The target was the late competence development protein ComFB from Thiorhodococcus, possibly a single domain of it: MPSNIGNYYERLVMECIREAIETDKAPDEAAYIEDLACVALNNLPPRYIRHSIDLASHLSDEEQDRMQRQVNEAVEKARMTIQRRSEDRDQNLD

The starting binder was an antibody Fv: VH: QVQLVQSGAEVKKPGASVKVSCKASGYTFTEYYMTWVRQAPGQGLEWMGWIDPEDGETNYAQRLQGRVTMTTDTSTSTAYMELRSLRSDDTAVYYCARSRPRSYKYSNIRLGPWGQGTLVTVSS VL: DIQMTQSPSSLSASVGDRVTITCRASQSIDSRLNWYQQKPGKAPKLLISAAFFLFSGVPSRFSGSGSGTDFTLTISSLQPDDFATYYCQQGYNYPLTFGQGTKLEIK

Backbone model:
């Protein structure tokens, strides 16, 4: 894998998750953090770039705000999805 | 924002007791455990125990059991650690640290923010 | 009790070097491993929680990895501010236990 390729949304998602973990709005648990990131990223369009490219400098202020809003919404949806999965598992337990 | 401010340095003789205070601000005091950690000069970090300010429940390191008491005063958002029957090997910097939130009992236990530390010197 | 073994106990390095510190637990702790930085006369500062999760205000040159029993802290390009003592701590069970520390010194 070329080391200079990445999904731009990964940075934004991880920043959002960091806020939740640091303020204890979510549990500090590796499996939860990974699940949250995966669910959130799977609800965002792919935005792969080379790391040498500053995507932010090519976006309008309006596009940057929209991307941040998309990320915030995706992370919140991911929290609800993971919570529902736990509740559904509990209903199916013997 | 979140701050833990500890009482000043103390010098004690063997057999005495010491009580270190840790005043918290910038968060809801009863939503987090308070943990005490000490560090002897030139040595590593040793967990001493925790207290839950909501109900007063405590958990102490086995080697300190019987000598340590942790308490809180929720009206002043202050935690206390008292160590009795002091010995020279109790000379250390004593830290308070905010630890696990009560809401996530079964998750990774991290420590922080920390108080600035209180040097307790036990000399004969 | 879970013993934490850090390696190395001390390390000399130059600005710009890549530095790796390892931590081994005596039993699986899943990914419940925290890393702290401590400078002389100061309280420890949390850098990484849950093996890999970088806390805000911590430079991106710090990274963590591992699960189970073996964990690594990496500084990709050492800076003058990074010379300190580093501790790992398992957050799995009480009593909480720390590695013995790794003192990172300027060469």

The site was an acidic stretch of the target, the Asp24 to Glu29 loop and its flanking helices. VH faced the loop, mainly through CDR-H3, where Arg110 formed salt bridges with target Asp24 and Asp28. VL reached the helices through CDR-L2. Numbering is sequential along each chain.

Nothing was measured in a lab, so all structures and outcomes here are computed predictions.

## Step 1: VH Tyr106Phe + VL Arg32Thr

VH Tyr106 grazed target Glu29, and VL Arg32 formed a salt bridge with it. The pair came out far behind in the prediction, with no reliable placement on the target. Losing the bridge or the tyrosine hydroxyl could have been responsible.

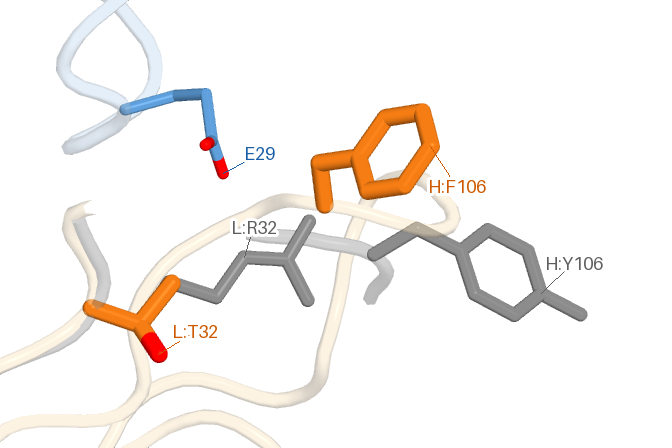
VH Tyr106Phe + VL Arg32Thr near target Glu29, superimposed on the earlier pose, with old side chains gray, new ones orange and target residues blue. Only one of the repeated predictions is pictured each time, with dashes for its possible hydrogen bonds; some don't hold up in repeat predictions, and the text doesn't count them.

## Step 2: VH Tyr106Leu

This time only VH Tyr106, at the fringe of target Glu29, was replaced. The prediction put leucine far behind, and the binding mode became uncertain. So light a contact hardly explains that, though a purely hydrophobic side chain may suit this part of CDR-H3 poorly.

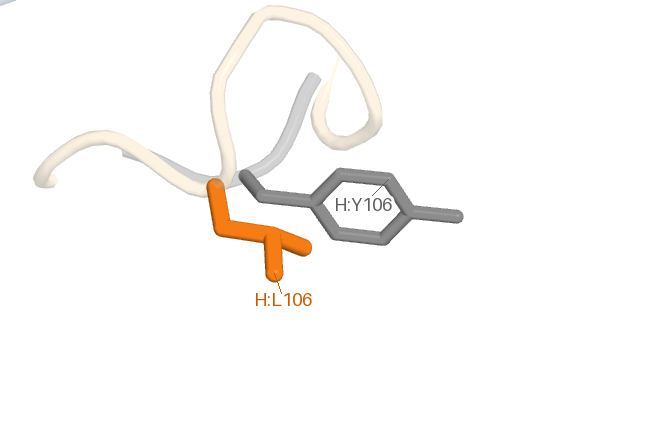
VH Tyr106Leu, superimposed on the earlier pose.

## Step 3: VL Ser56Arg

VL Ser56 lay against target Arg18 and hydrogen-bonded to target Glu22 through both backbone and side chain. Arginine came out behind, without a dependable pose. Its charge could complement Glu22, but it probably could not reproduce serine's short-range hydrogen bonding.

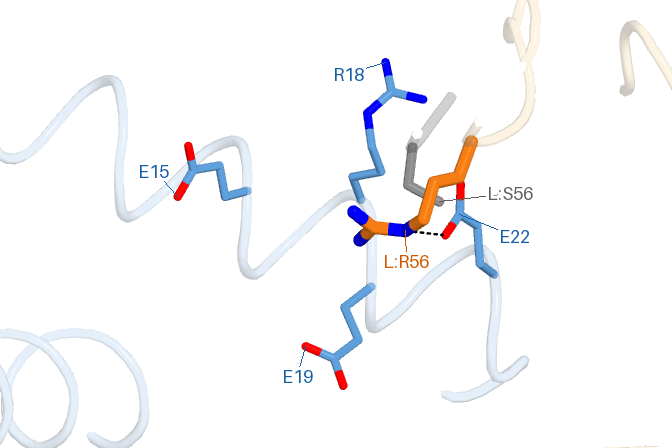
VL Ser56Arg with target Glu15, Arg18, Glu19 and Glu22.

## Step 4: VL Ser56Asp

The same serine, between target Arg18 and Glu22, became an acid. This variant fell far behind in the prediction, again with no trustworthy docking. Aspartate likely put a repelling charge where a hydroxyl had donated a hydrogen bond to Glu22.

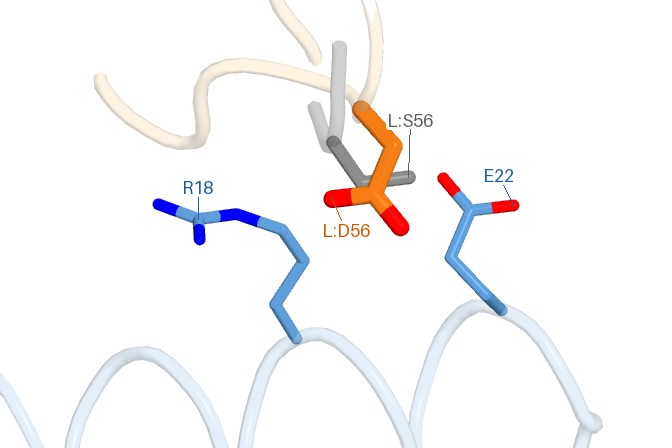
VL Ser56Asp with target Arg18 and Glu22.

## Step 5: VL Ser56Tyr

Tyrosine replaced the serine that bonded to target Glu22, carrying a hydroxyl on a large ring. It landed far behind, and no convincing complex emerged. Together, the substitutions suggested that this spot needed a small, neutral hydrogen-bond donor.

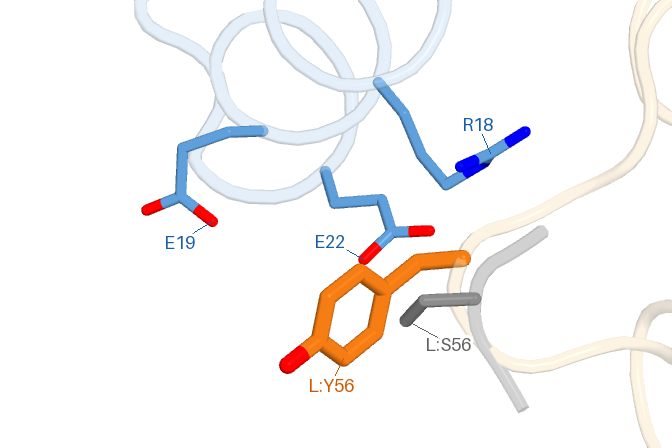
VL Ser56Tyr with target Arg18, Glu19 and Glu22, superimposed on the earlier pose.

## Step 6: VH Tyr32Ser

VH Tyr32, in CDR-H1, rested against target Asp24 and hydrogen-bonded to it. Serine came out about level, and the working design stayed unchanged. It only brushed Asp24, and VH Tyr104 also lost its packing there. Those contacts were apparently dispensable, perhaps because VH Arg110 still held that acid.

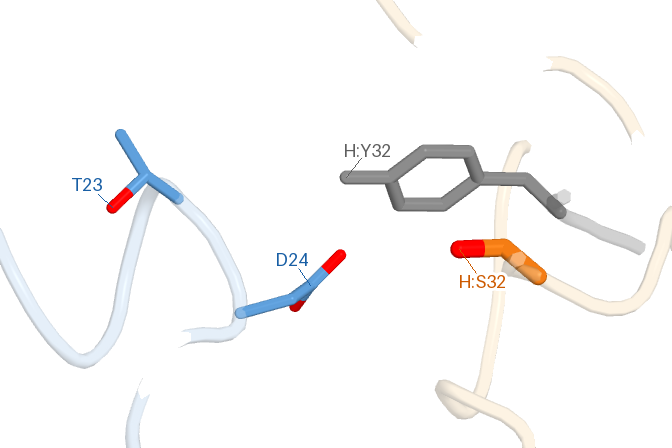
VH Tyr32Ser with target Thr23 and Asp24.

## Step 7: VH Ser103Lys

VH Ser103, in CDR-H3, had no consistent contact with the target. Lysine came out ahead in the prediction and entered the working design. It made only glancing contact with target Asp24, so the benefit may have come from extra positive charge near an acidic loop.

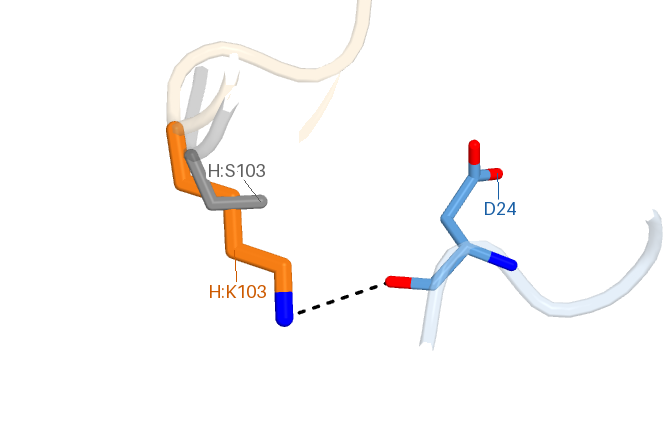
VH Ser103Lys with target Asp24.

## Step 8: VH Lys105Pro + Tyr106Asn

VH Lys105 made no lasting target contact, while Tyr106 skimmed target Glu29. The prediction placed the pair ahead, and both edits were kept. Pro105 stayed clear of the target and Asn106 still just reached Glu29. Neighbouring VH Tyr104 gained packing against target Lys25 and lost a hydrogen bond to the Asp24 backbone. Proline may have stiffened the loop while asparagine kept position 106 polar, but neither edit was tested alone.

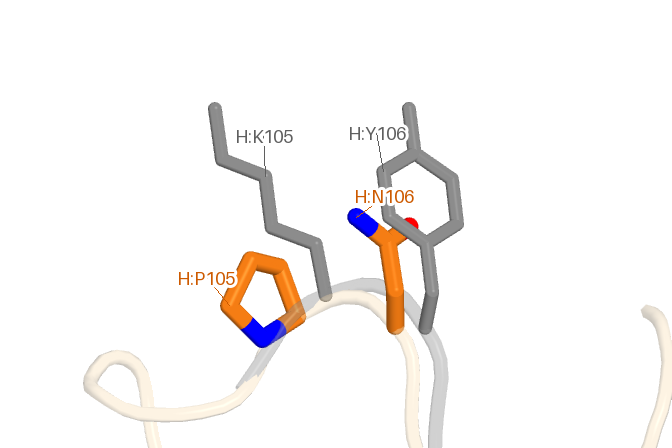
VH Lys105Pro + Tyr106Asn in close-up.

## Step 9: VL Phe55Arg

VL Phe55 leaned against target Glu22. Arginine finished roughly even with the working design and was not adopted. It kept that packing and added salt bridges to target Glu22 and Asp28, and VH Lys103 and Tyr104 gained bonds to the Asp24 backbone. However, VH Asn108 lost a hydrogen bond and packing with Asp28, and Tyr104 left Lys25. The gains and losses seemed to cancel.

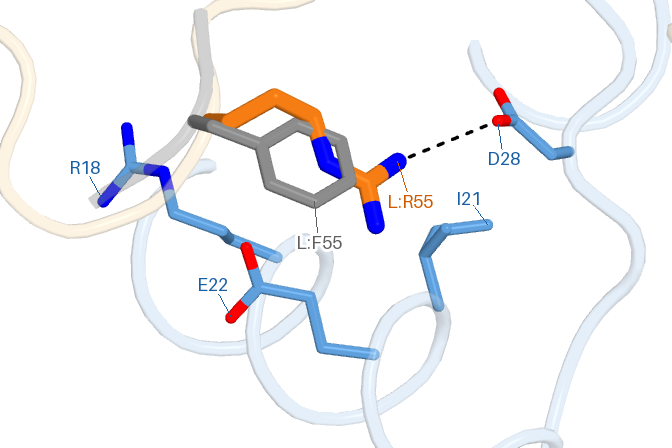
VL Phe55Arg with target Arg18, Ile21, Glu22 and Asp28.

## Step 10: VH Tyr104Gln

VH Tyr104 lay along target Asp24 to Pro27, hydrogen-bonding to the backbone of Lys25 and Ala26. Glutamine came out behind. Only the Pro27 contact survived, and VH Asn108 lost its backbone bond to target Glu29. A flexible amide probably could not cover the loop as the broad ring and its hydroxyl had.

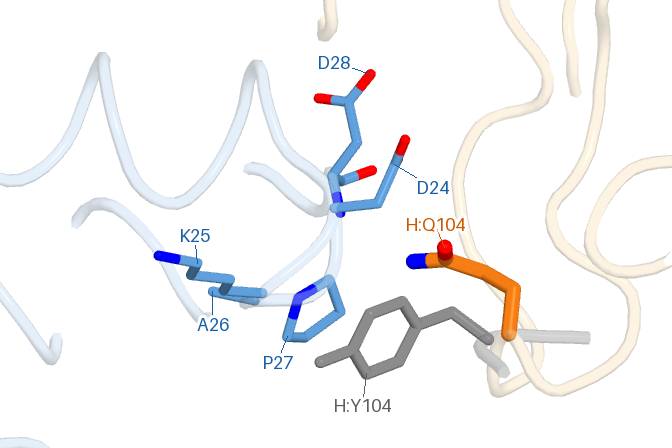
VH Tyr104Gln with target Asp24 to Asp28.

## Step 11: VL Phe53Leu

VL Phe53 sat against target Met14, Ile17, Arg18, Ile21 and Ile33, a largely hydrophobic helical patch. Leucine moved ahead in the prediction and joined the working design. It touched only Arg18 and Ile21. VH Arg110 gained a hydrogen bond to the target Glu22 backbone, while backbone bonds from VH Asn108 to Glu29 and VL Leu54 to Arg18 disappeared. The smaller side chain may have let the Fv settle better, despite covering less of the patch.

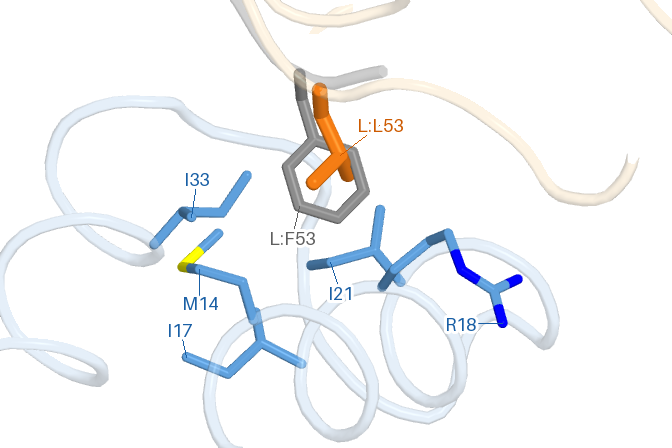
VL Phe53Leu with target Met14, Ile17, Arg18, Ile21 and Ile33.

## Step 12: VL Leu54Phe

VL Leu54 now had only marginal contact with target Arg18. Phenylalanine trailed the working design. Its contact was equally marginal, so the interface offered no explanation, though the ring may have disturbed the shape of CDR-L2.

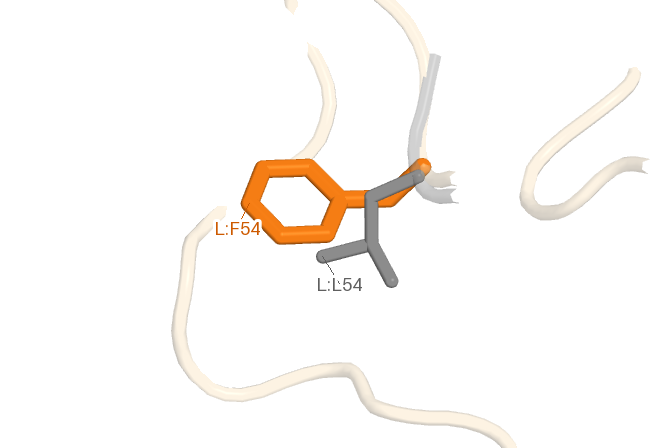
VL Leu54Phe in close-up.

## Step 13: VL Ser31Asn

VL Ser31, in CDR-L1, just reached target Ala30. The prediction left asparagine far behind. It pressed more closely against Ala30, but VL Phe52 lost its contact there, VL Arg32 lost its salt bridge to target Glu29, and VH Arg110 lost its bond to the Glu22 backbone. The extra bulk likely displaced more useful neighbours.

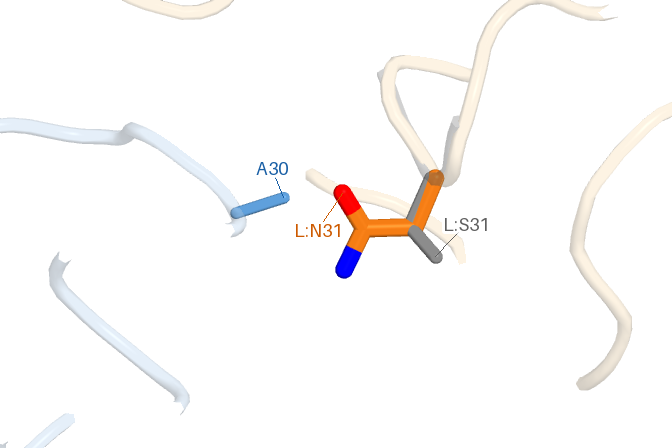
VL Ser31Asn with target Ala30, the earlier binder superimposed on the variant's pose.

## Step 14: VL Phe55Arg

The phenylalanine against target Glu22 was again replaced by arginine, now alongside VL Leu53. The result was about level, and Phe55 stayed. Arginine again bridged to target Glu22 and Asp28, and CDR-H3 gained bonds to target Asp24 and Glu29. Meanwhile VH Asn108 lost a bond to Asp28, Arg110 lost its bond to the Ile21 backbone, and Tyr104 slipped off Lys25. It looked like another even trade.

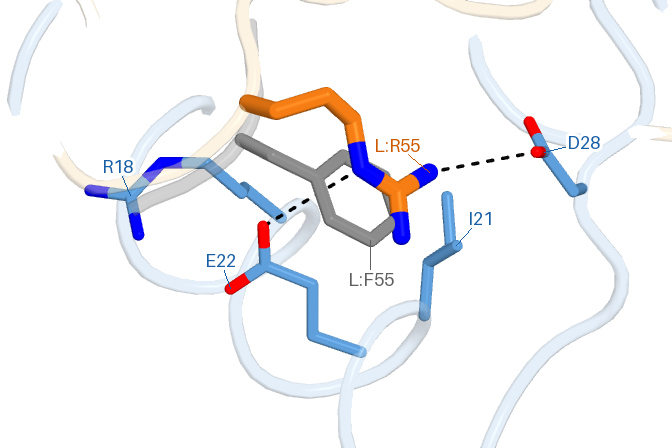
VL Phe55Arg with target Arg18, Ile21, Glu22 and Asp28.

## Step 15: VL Ser31Asp + Phe55Val

VL Ser31 bordered target Ala30, and Phe55 covered target Glu22. Together the edits came out far behind. The Fv docked differently, with VL Asp31 forming salt bridges to target Arg84 and Arg85, and Val55 meeting target Asn92. An added acid may have favored that basic patch, or the smaller valine may have loosened the original fit.

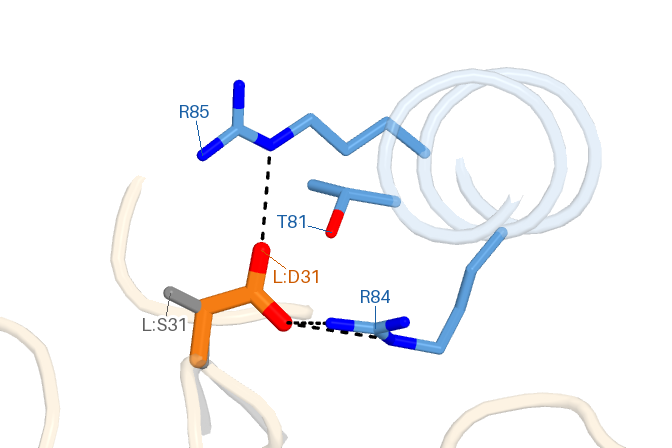
VL Ser31Asp with target Thr81, Arg84 and Arg85, the earlier binder superimposed on the variant's pose.

## Step 16: VH Tyr104Phe + VL Phe55Glu

VH Tyr104 supplied packing and hydrogen bonds along the target loop, while VL Phe55 rested on target Glu22. This combination came out behind in the prediction. Phe104 kept the packing but not the hydrogen bonds, and Glu55 put a negative charge beside Glu22. VH Arg110 lost its salt bridge to target Asp24 and its bonds to the Ile21 and Glu22 backbone, while VH Glu31 drew near Asp24. The missing hydroxyl and the repulsion were both plausible causes.

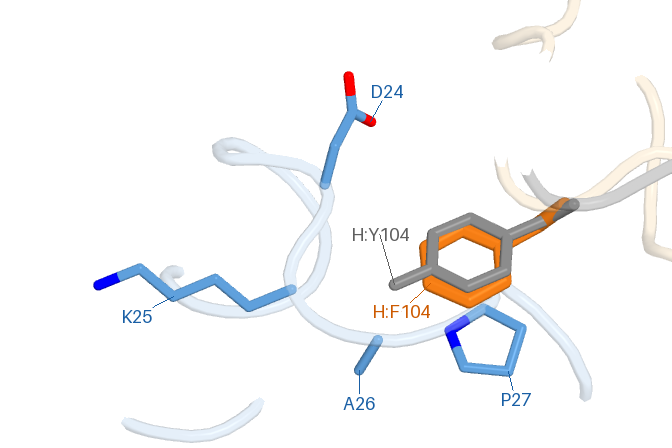
VH Tyr104Phe with target Asp24 to Pro27.

## Step 17: VH Arg102Lys

VH Arg102 had no regular partner on the target. Lysine made essentially no difference and was not kept. It found no partner either, although VH Arg110 lost its bond to the target Glu22 backbone. Either basic residue seemed acceptable here.

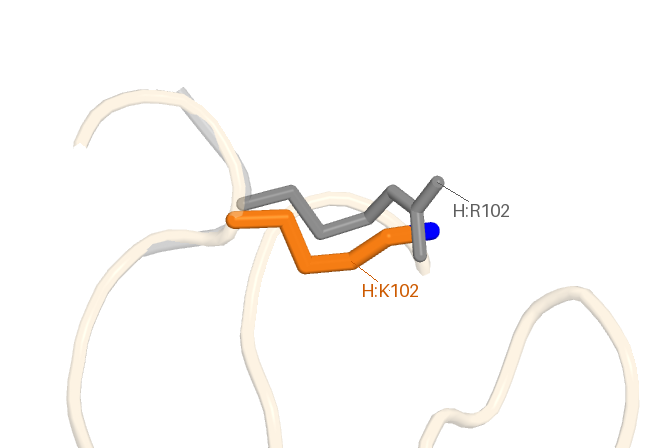
VH Arg102Lys in close-up.

## What the predictions favor

The best design carried VH Ser103Lys + Lys105Pro + Tyr106Asn and VL Phe53Leu: VH: QVQLVQSGAEVKKPGASVKVSCKASGYTFTEYYMTWVRQAPGQGLEWMGWIDPEDGETNYAQRLQGRVTMTTDTSTSTAYMELRSLRSDDTAVYYCARSRPRKYPNSNIRLGPWGQGTLVTVSS VL: DIQMTQSPSSLSASVGDRVTITCRASQSIDSRLNWYQQKPGKAPKLLISAAFLLFSGVPSRFSGSGSGTDFTLTISSLQPDDFATYYCQQGYNYPLTFGQGTKLEIK

It came out far ahead of the start in the prediction, with a moderately confident interface. Whether it really binds is unknown.

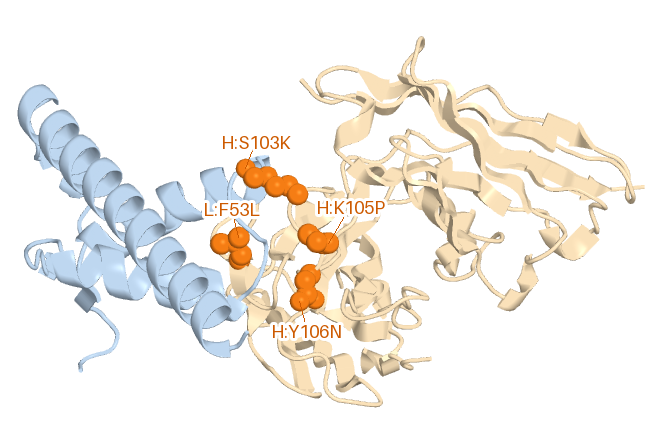
The whole final complex, with the target pale blue, the binder pale orange and side chains that differ from the start as orange spheres.

The predictions favored meeting the target's acids with positive charges and hydrogen-bond donors. In the final model, VH Arg98 and Arg110 paired with target Asp24, VH Arg110, VH Asn108 and VL Ser49 held Asp28, and VL Arg32 paired with Glu29. CDR-H3 did best with tyrosine at 104 to cover the target loop and bond to its backbone, lysine at 103, and proline and asparagine together at 105 and 106.

On the helices, the predictions favored a small hydroxyl at VL 56 for target Glu22, and a medium-sized hydrophobic residue at VL 53 for Arg18 and Ile21. VL Phe52 covered target Ala30, Ile33 and Glu34, and VL 55 accepted phenylalanine or arginine.

The things to avoid were extra bulk at VL 31, 54 and 56, acids facing target Glu22, and probably a purely hydrophobic residue at VH 106. New contacts brought no predicted benefit when they came at the expense of the existing hold on the acidic loop.